The target is a nucleotidyltransferase from Pseudomonadota: MLPLQADQLDTMDDDAIQAWDQFILRFTKLQDSMGGTLFNALLRYLQEPYEHRPMIDKLNRLEQLGFVDNVTRWQEVRALRNQFSHDYPEDNYIKASYLNEAVATIAYLASILDNIASIIESIEQQGKSV

The starting design is an 87-residue minibinder: MKKKELIKIFLELAKLLQEIIVLMEEIIELEEDDDDDDDDDDDDENYKKLYLQVKYYLLKVLKFFVKLAKDDPDDKDEIKKYRAKYR

Here is the predicted structure of the unmutated complex.
């Protein structure tokens, strides 16, 4: 039953547990790769000298440039990701809440990728005119 | 080159999104096996909407990615697999 309920976590069979574990793994890898790899590569592509700057500076610059719509929301996504990687909750009510939030967050992350792709496409067209 | 670096990273991210979509499909099937009726479509419809949103964005990213990559057959194969899954 979706959204996931706390009592469903107690009764999940092994196949469902494995599917959710794999989903959590991919969610955290997606967020890590976007924040750690993509955003740095994007700033290098834009010739912005941010390689050694704190992550918050990188995020603020990407927001200023229009690639990231809301730094506060990104930091909330990162906080959610940290719950799965460092201190995964034992309370099934909290665990179900985090899993449901992660499902909703995937669409947001994909929308950021789409926005970045659109801006890069625009930059590449401008670079060819001229 | 910096553009090739971005293409490679988008490839890896698109692959992750595709894996997530497959897992979301699997989760839907595991959670929906109690049957046939649409009596409680509010909750089910919300999850399916999110799933369809992720698919929509993945297709847009892959379409752009094919345009940017030009010569990468792995990118085109990913798009073909995803489209075949729709029909």
């Amino acid at each position: 039953m979706l959204p996931l309920q706390a009592d469903q976590l107690d009764t999940m069979d092994d196949d469902a547990i494995q599917a959710w574990d794999q989903f959590i793994l991919r969610f955290t890898k997606l967020q890590d790769s976007m924040g750690g790899t993509l955003f740095n590569a994007l700033l290098r592509y834009l010739q912005e000298p941010y390689e050694h700057r704190p992550m918050i500076d990188k995020l603020n610059r990407l927001e200023q440039l229009g690639f990231v719509d809301n730094v506060t929301r990104w930091q909330e996504v990162r906080a959610l990701r940290n719950q799965f990687s460092h201190d995964y909750p034992e309370d099934n009510y909290i665990k179900a809440s985090y899993l449901n939030e992660a499902v909703a967050t995937i669409a947001y992350l994909a929308s950021i990728l789409d926005n970045i792709a659109s801006i890069i496409e625009s930059i590449e067209q401008q670079g060819k005119s001229v | 080159m910096k553009k090739k670096e971005l293409i490679k990273i988008f490839l890896e991210l698109a692959k992750l999104l595709q894996e997530i979509i497959v897992l979301m499909e699997e989760i839907i099937e595991l959670e929906e096996d109690d049957d046939d009726d649409d009596d409680d479509d509010d909750d089910d419809e919300n999850y399916k909407k999110l799933y369809l949103q992720v698919k929509y964005y993945l297709l847009k990213v892959l379409k752009f990615f094919v345009k940017l990559a030009k010569d990468d057959p792995d990118d085109k194969d990913e798009i073909k697999k995803y489209r075949a899954k729709y029909r």

The site is largely helical, with a hydrophobic surface that includes target F23, L30, L38, I106, L113 and I120. Binder helix 1 lies along it, forming salt bridges to target R26, R44 and E124. Helix 2 follows the target from V103 onward, pairing lysines with its D114 and E121.

All structures and binding outcomes here are computed predictions, not measurements. Each candidate makes substitutions in the incumbent, the best binder so far.

## Candidate 1

Problem: Does I9R+K70Y make this binder stickier to the target?

Solution: No, it is predicted to be about equally sticky. In helix 1, I9 rests against target T37 and L38, while arginine keeps only L38. Replacing loop residue K70 removes a positive charge near target K128, but tyrosine finds no lasting partner. The starting design stays.

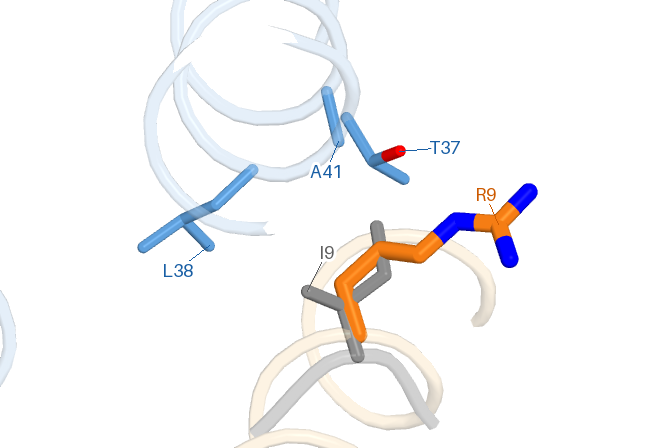
I9R beside target T37, L38 and A41, with the old side chain gray, the new one orange and target residues blue. In every panel, a dashed line is a polar contact in that particular model; the discussion ignores those that don't recur across predictions.

## Candidate 2

Problem: Say whether Y47F+Y57H raises binding.

Solution: It does, in the prediction. Both positions lie in helix 2. Without its hydroxyl, residue 47 keeps target L2 and V103 and adds W20, a fitting neighbor for a nonpolar ring. H57 retains tyrosine's contacts with target A110, S111 and D114 and adds a hydrogen bond to D114. Either substitution could explain the gain, and both are carried forward.

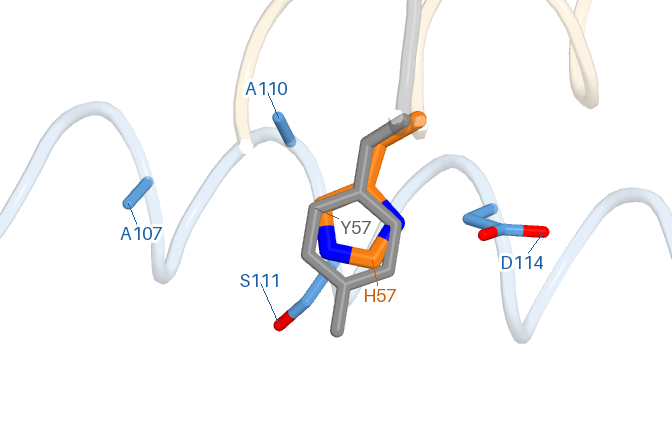
Y57H with target A107, A110, S111 and D114.

## Candidate 3

Problem: How does I79S+R83L compare with the incumbent in affinity?

Solution: Its predicted affinity is a close match. In helix 3, I79 meets target Y45, while R83 touches target L46 and forms a salt bridge with E48. Neither replacement keeps a steady contact, suggesting that these interactions contribute little. The incumbent stays.

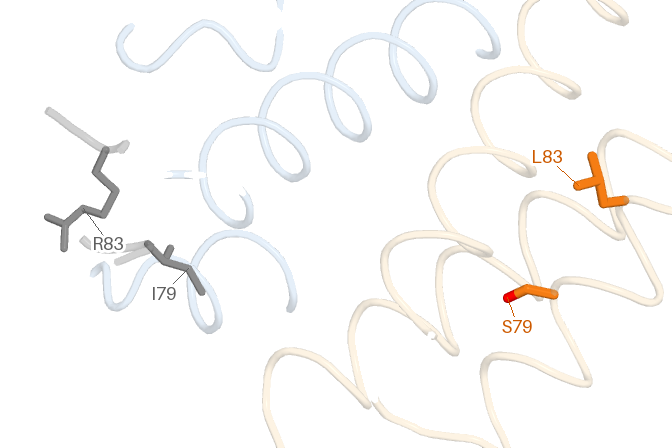
I79S+R83L, with the old binder overlaid on the new pose and no target residue close enough to draw.

## Candidate 4

Problem: Does I79Y+Y82F make the binder stickier?

Solution: No, it is modelled as about equally sticky. Position 79 again loses target Y45. Also in helix 3, position 82 gives up packing against target I123 and Q126, along with a hydrogen bond to Q126. These contacts also seem dispensable, and neither substitution is kept.

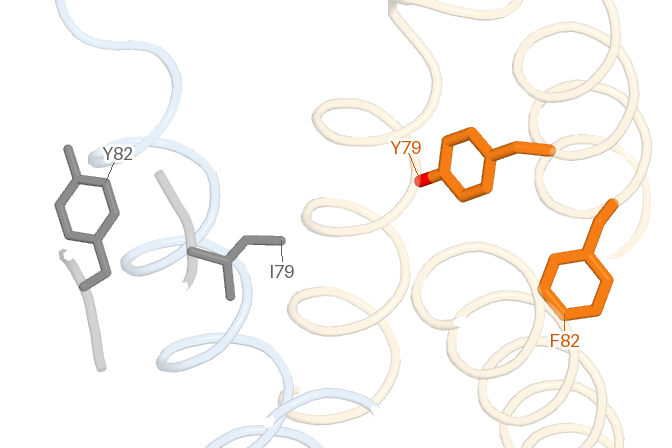
I79Y+Y82F, with the old binder overlaid on the new pose and no target residue in drawing range.

## Candidate 5

Problem: Say whether E29K+K85R raises binding.

Solution: It doesn't; computed binding is flat. Position 29 in helix 1 and position 85 in helix 3 have no stable target partner before or after, which may be why even a charge reversal passes unnoticed. The incumbent remains.

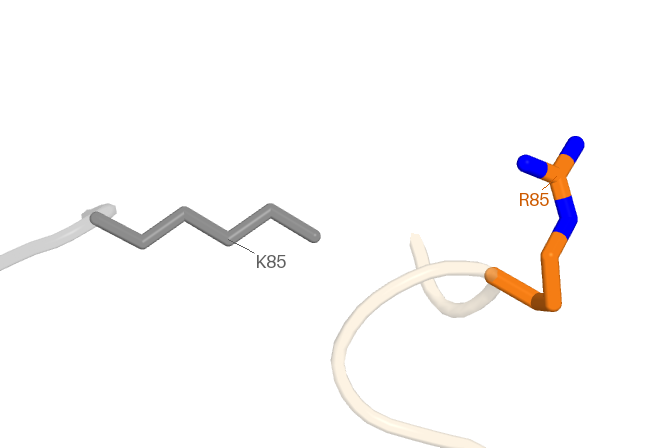
K85R, with the old binder superimposed on the new pose and no target residue near enough to show.

## Candidate 6

Problem: How does the affinity of I20Y+K85N compare with the incumbent's?

Solution: It is predicted to fall short. I20, in helix 1, fits among target F23, R26, L30 and I106. Tyrosine trades target L30 for F27 and hydrogen-bonds to the F23 backbone, while binder E19 loses its salt bridge to target R26. Since position 85 remains out of contact, the likelier cause is a bulky ring disturbing the fit at 20. The pair is dropped.

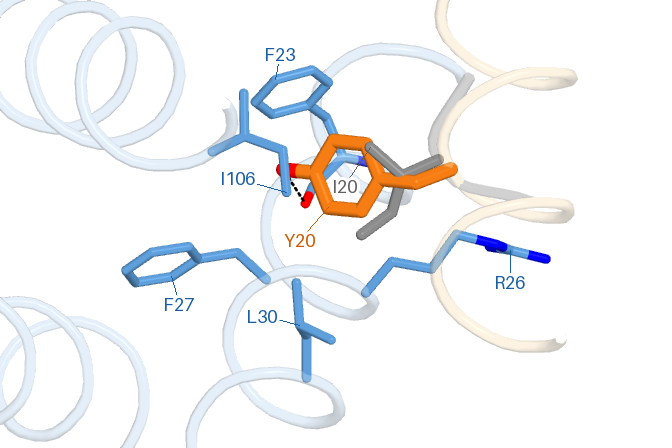
I20Y among target F23, R26, F27, L30 and I106.

## Candidate 7

Problem: Is the binder stickier with K3L+L13Y?

Solution: No, predicted stickiness is about the same. In helix 1, L3 still touches target Y45 and E124 but cannot form lysine's salt bridge. Y13 keeps leucine's contacts with target L30, S33, M34, L38 and L113, adding hydrogen bonds to S33 and nearby backbone. Gains and losses may cancel, or each may be small. The incumbent holds.

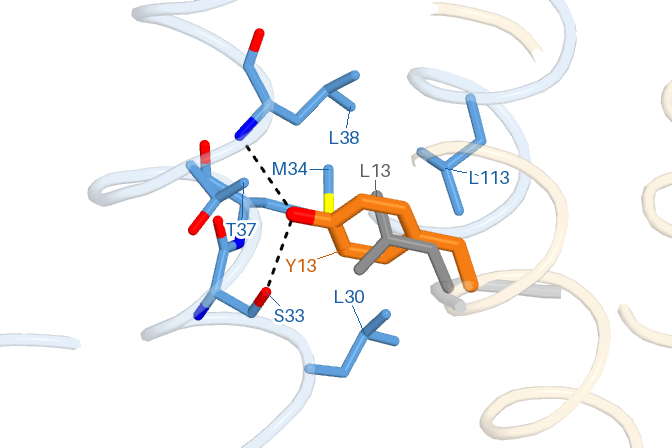
L13Y among target L30, S33, M34, T37, L38 and L113.

## Candidate 8

Problem: Say whether L30F+D44V raises binding.

Solution: It doesn't; modelled binding is level. Near the end of binder helix 1, F30 meets target D15 and A16 just as leucine does, so the larger ring finds no new partner. Loop residue 44 exchanges a hydrogen bond to the target M1 backbone for a glancing contact with L2. Neither is adopted.

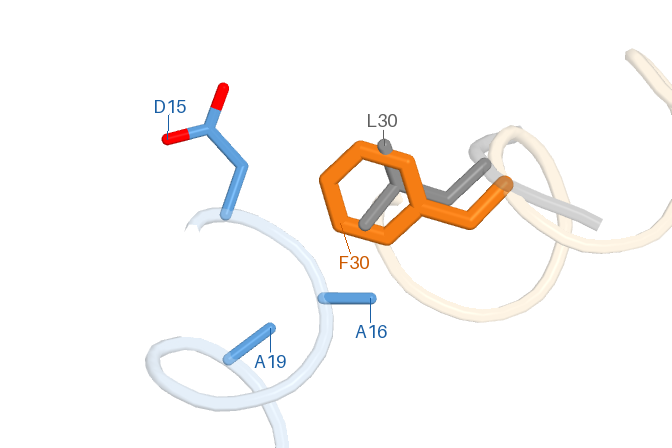
L30F beside target D15, A16 and A19.

## Candidate 9

Problem: Where does D43G+K85M stand against the incumbent in affinity?

Solution: The two are predicted to match closely. Loop residue D43 leans on target L2 and P3, which glycine only grazes, and residue 85 still has no partner. The side chain at 43 appears to matter little, and the incumbent stays.

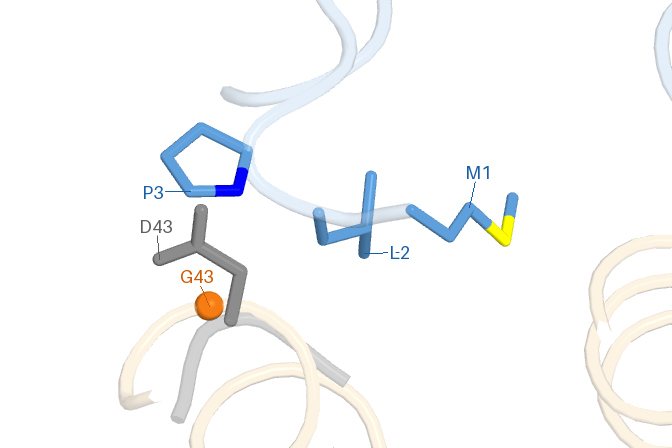
D43G near target M1, L2 and P3.

## Candidate 10

Problem: Does K80E+Y86V make the binder stickier?

Solution: No, it is expected to stick about equally well. Position 80 loses a faint contact with target Q47, and position 86 loses its packing against target L65, I119 and I123. Even these hydrophobic contacts of helix 3 seem to add little. The incumbent is unchanged.

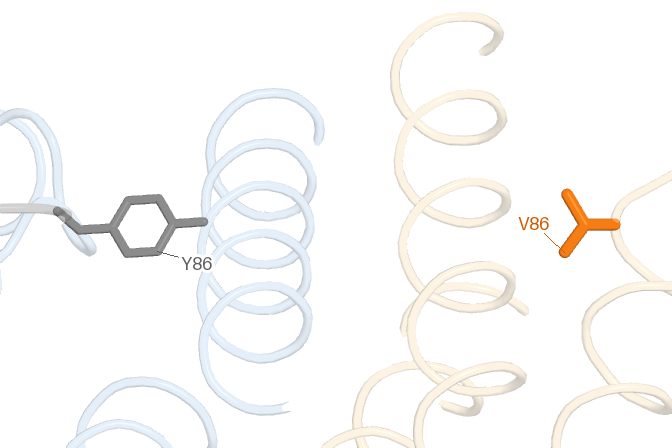
Y86V, with the old binder overlaid on the new pose and no target residue close enough to draw.

## Candidate 11

Problem: Say whether K3E+Q53F raises binding.

Solution: It doesn't; it lowers predicted binding. Binder K3 forms a salt bridge with target E124, whereas E3 sets one negative charge beside another and loses target Y45. In helix 2, Q53 only brushes target A107, while F53 lies against A107 and S111. Repulsion is a plausible cause, since candidate 7 tolerates a neutral residue at 3, but F53 may contribute. Both are discarded.

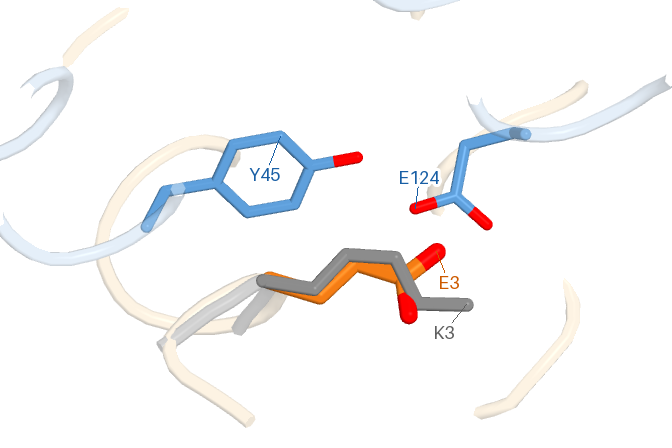
K3E beside target Y45 and E124.

## Candidate 12

Problem: How does D43Q+L50D compare with the incumbent in affinity?

Solution: Computed affinity is much the same. Q43 keeps target P3 but loses L2. In helix 2, L50 covers target V103 and A104, while aspartate reaches only A104. Tolerance of a charge suggests that position 50 is at the rim of the interface. The incumbent remains.

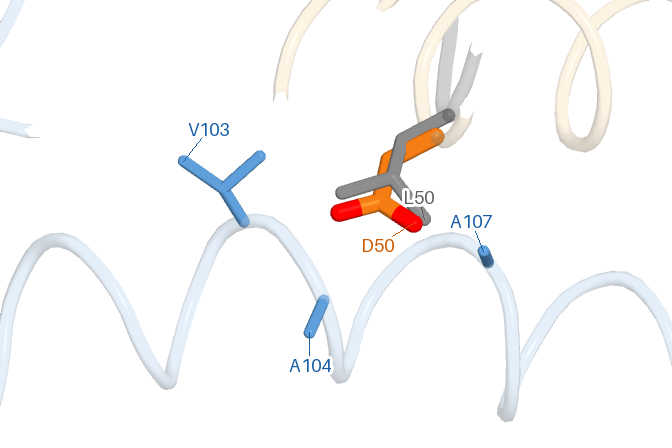
L50D with target V103, A104 and A107.

## Candidate 13

Problem: Does K60R+R83E give a stickier binder?

Solution: No, the prediction is about equal stickiness. In helix 2, R60 preserves lysine's salt bridge to target D114, so either positive side chain seems to serve. E83 loses target L46 and E48, echoing candidate 3. Neither is carried forward.

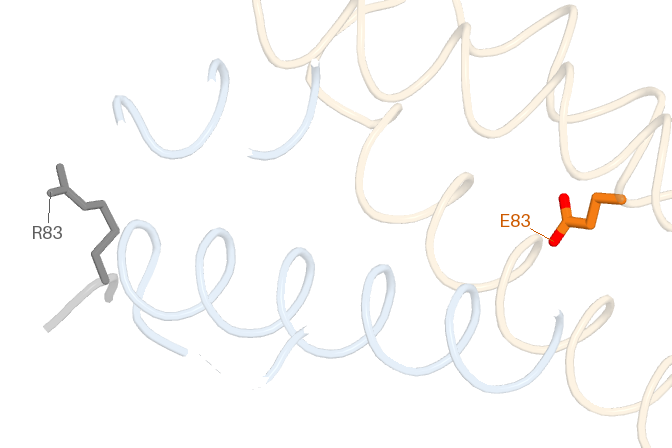
R83E, with the old binder superimposed on the new pose and no target residue in drawing range.

## Candidate 14

Problem: Say whether L13E+L17P raises binding.

Solution: It doesn't; predicted binding falls sharply. Binder L13 sits among target L30, S33, M34, L38 and L113, and binder L17 meets target A110. Neither replacement holds a contact, and the binder adopts a different pose. A carboxylate is costly to bury and proline disrupts helices, so either could be responsible. The incumbent stays.

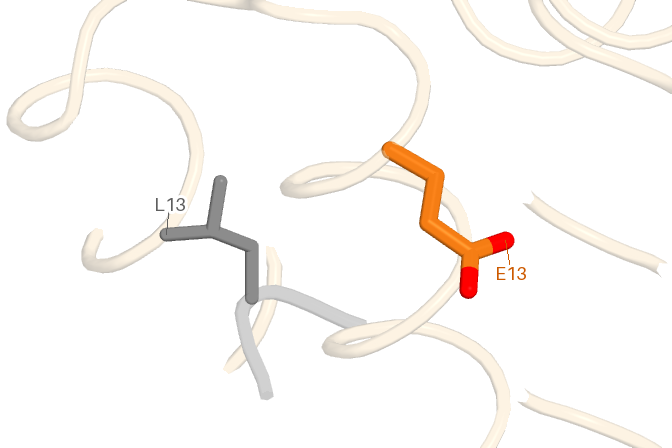
L13E, with the old binder overlaid on the new pose and no target residue near enough to show.

## Candidate 15

Problem: How does the affinity of D43A+K76I compare with the incumbent's?

Solution: It is a close match in the prediction. Loop residue A43 keeps target L2 and lets go of P3, while position 76 in helix 3 engages the target in neither form. Position 43 again looks permissive, and the incumbent holds.

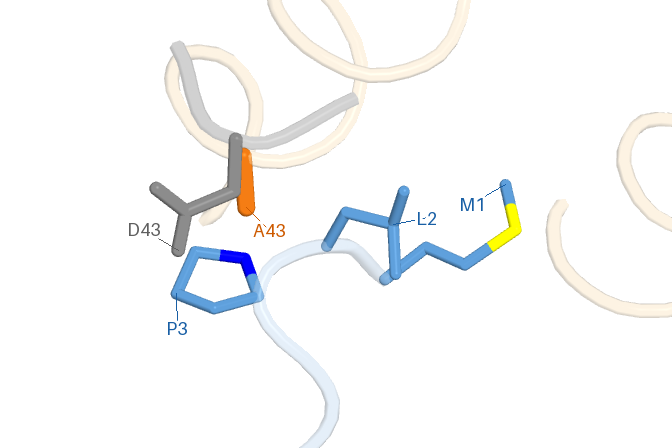
D43A near target M1, L2 and P3.

## Candidate 16

Problem: Does L13R+F64H make this binder stickier?

Solution: Yes, it is predicted to be stickier. R13 keeps target L30, S33, L38 and L113, trades M34 for T37, and hydrogen-bonds to S33. Its long hydrocarbon stem may stand in for leucine while its tip finds a polar partner. In helix 2, H64 retains phenylalanine's contacts with target A117, S118 and E121 and adds a hydrogen bond to E121. The gain comes even though binder K3 loses its salt bridge, and it cannot be assigned to either substitution alone. This becomes the incumbent.

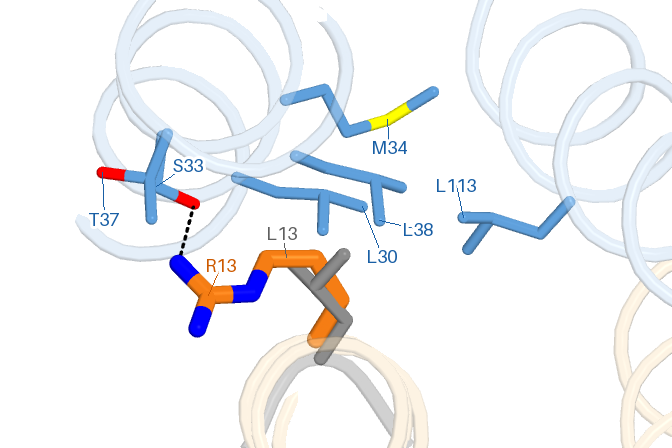
L13R among target L30, S33, M34, T37, L38 and L113.

## Candidate 17

Problem: Say whether I20K+F47L raises binding.

Solution: It doesn't; modelled binding is far weaker. Position 20 loses target F23, R26, L30 and I106. The pose changes, taking residue 47 from target M1, L2, W20 and V103 over to A41, L42, Y45 and I120. Lysine probably suits isoleucine's largely nonpolar pocket poorly, although losing the ring at 47 may also matter. The pair is dropped.

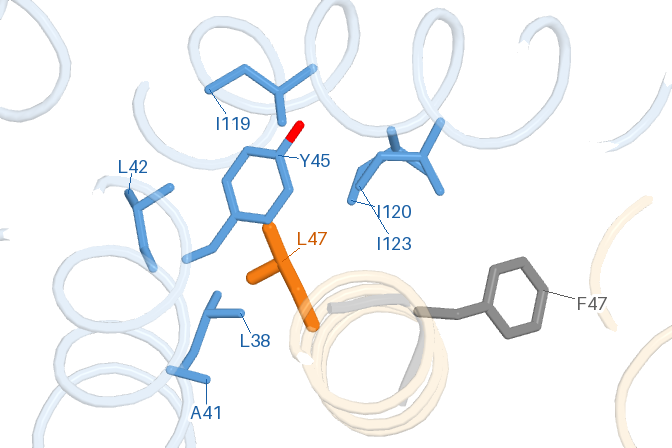
F47L, with the old binder overlaid on the new pose, near target residues including A41, L42, Y45 and I120.

## Candidate 18

Problem: How does L23T+D43S compare with the incumbent in affinity?

Solution: Predicted affinity matches closely. In helix 1, L23 rests on target Q22 and R26, whereas threonine touches Q22 and F23 and hydrogen-bonds to R26. Loop residue 43, unengaged in this incumbent, gains hydrogen bonds to the backbone of target M1 and L2. The new bonds may merely replace bonds to water, and the incumbent stays.

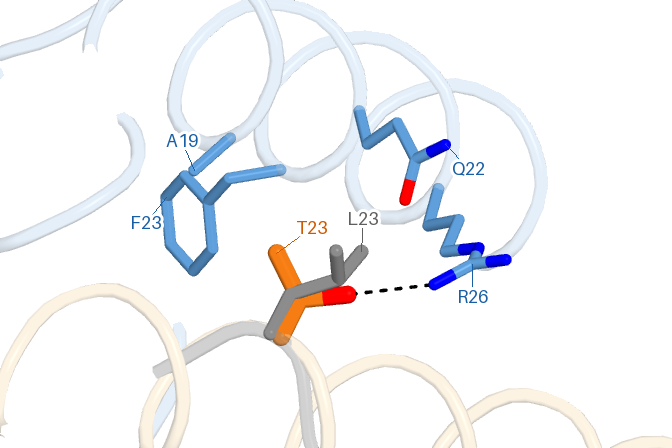
L23T beside target A19, Q22, F23 and R26.

## What the target wants

The best design by prediction is candidate 16, which carries L13R+Y47F+Y57H+F64H relative to the start: MKKKELIKIFLERAKLLQEIIVLMEEIIELEEDDDDDDDDDDDDENFKKLYLQVKYHLLKVLKHFVKLAKDDPDDKDEIKKYRAKYR

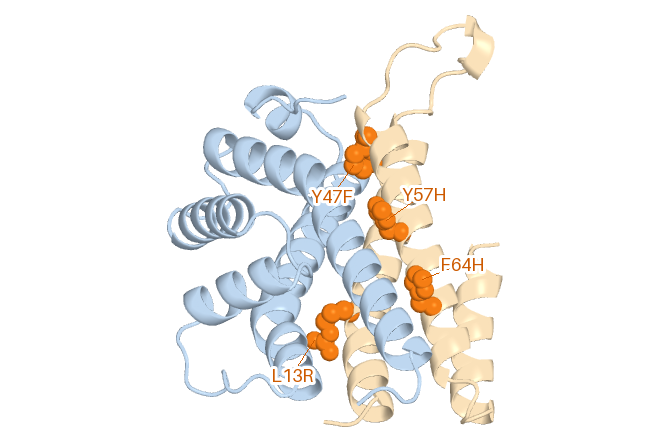
The final complex, with the target pale blue, the binder pale orange and side chains that differ from the start as orange spheres.

The predictions favor an interface carried by binder helices 1 and 2. Its nonpolar core includes binder L6, F10, L17, I20, I27, V54 and V61, with F47 reaching target W20. Much of that core is untested, but position 20 appears to prefer a compact hydrophobic side chain.

Around the core, they favor side chains that add a hydrogen bond while preserving packing: binder R13 to target S33, H57 to target D114, and H64 to target E121. Each arrives with a second substitution, so its own share is unknown. Positive charges at binder 60 and 67 complement the same acidic stretch, and binder E19 pairs with target R26.

On the same paired evidence, the predictions argue against tyrosine or lysine at binder 20, glutamate at 13 together with proline at 17, and an acid at 3 facing target E124. Substitutions at loop positions 43 and 44 or in helix 3 show little sign of affecting predicted binding, and an extra hydrogen bond does not by itself promise a gain.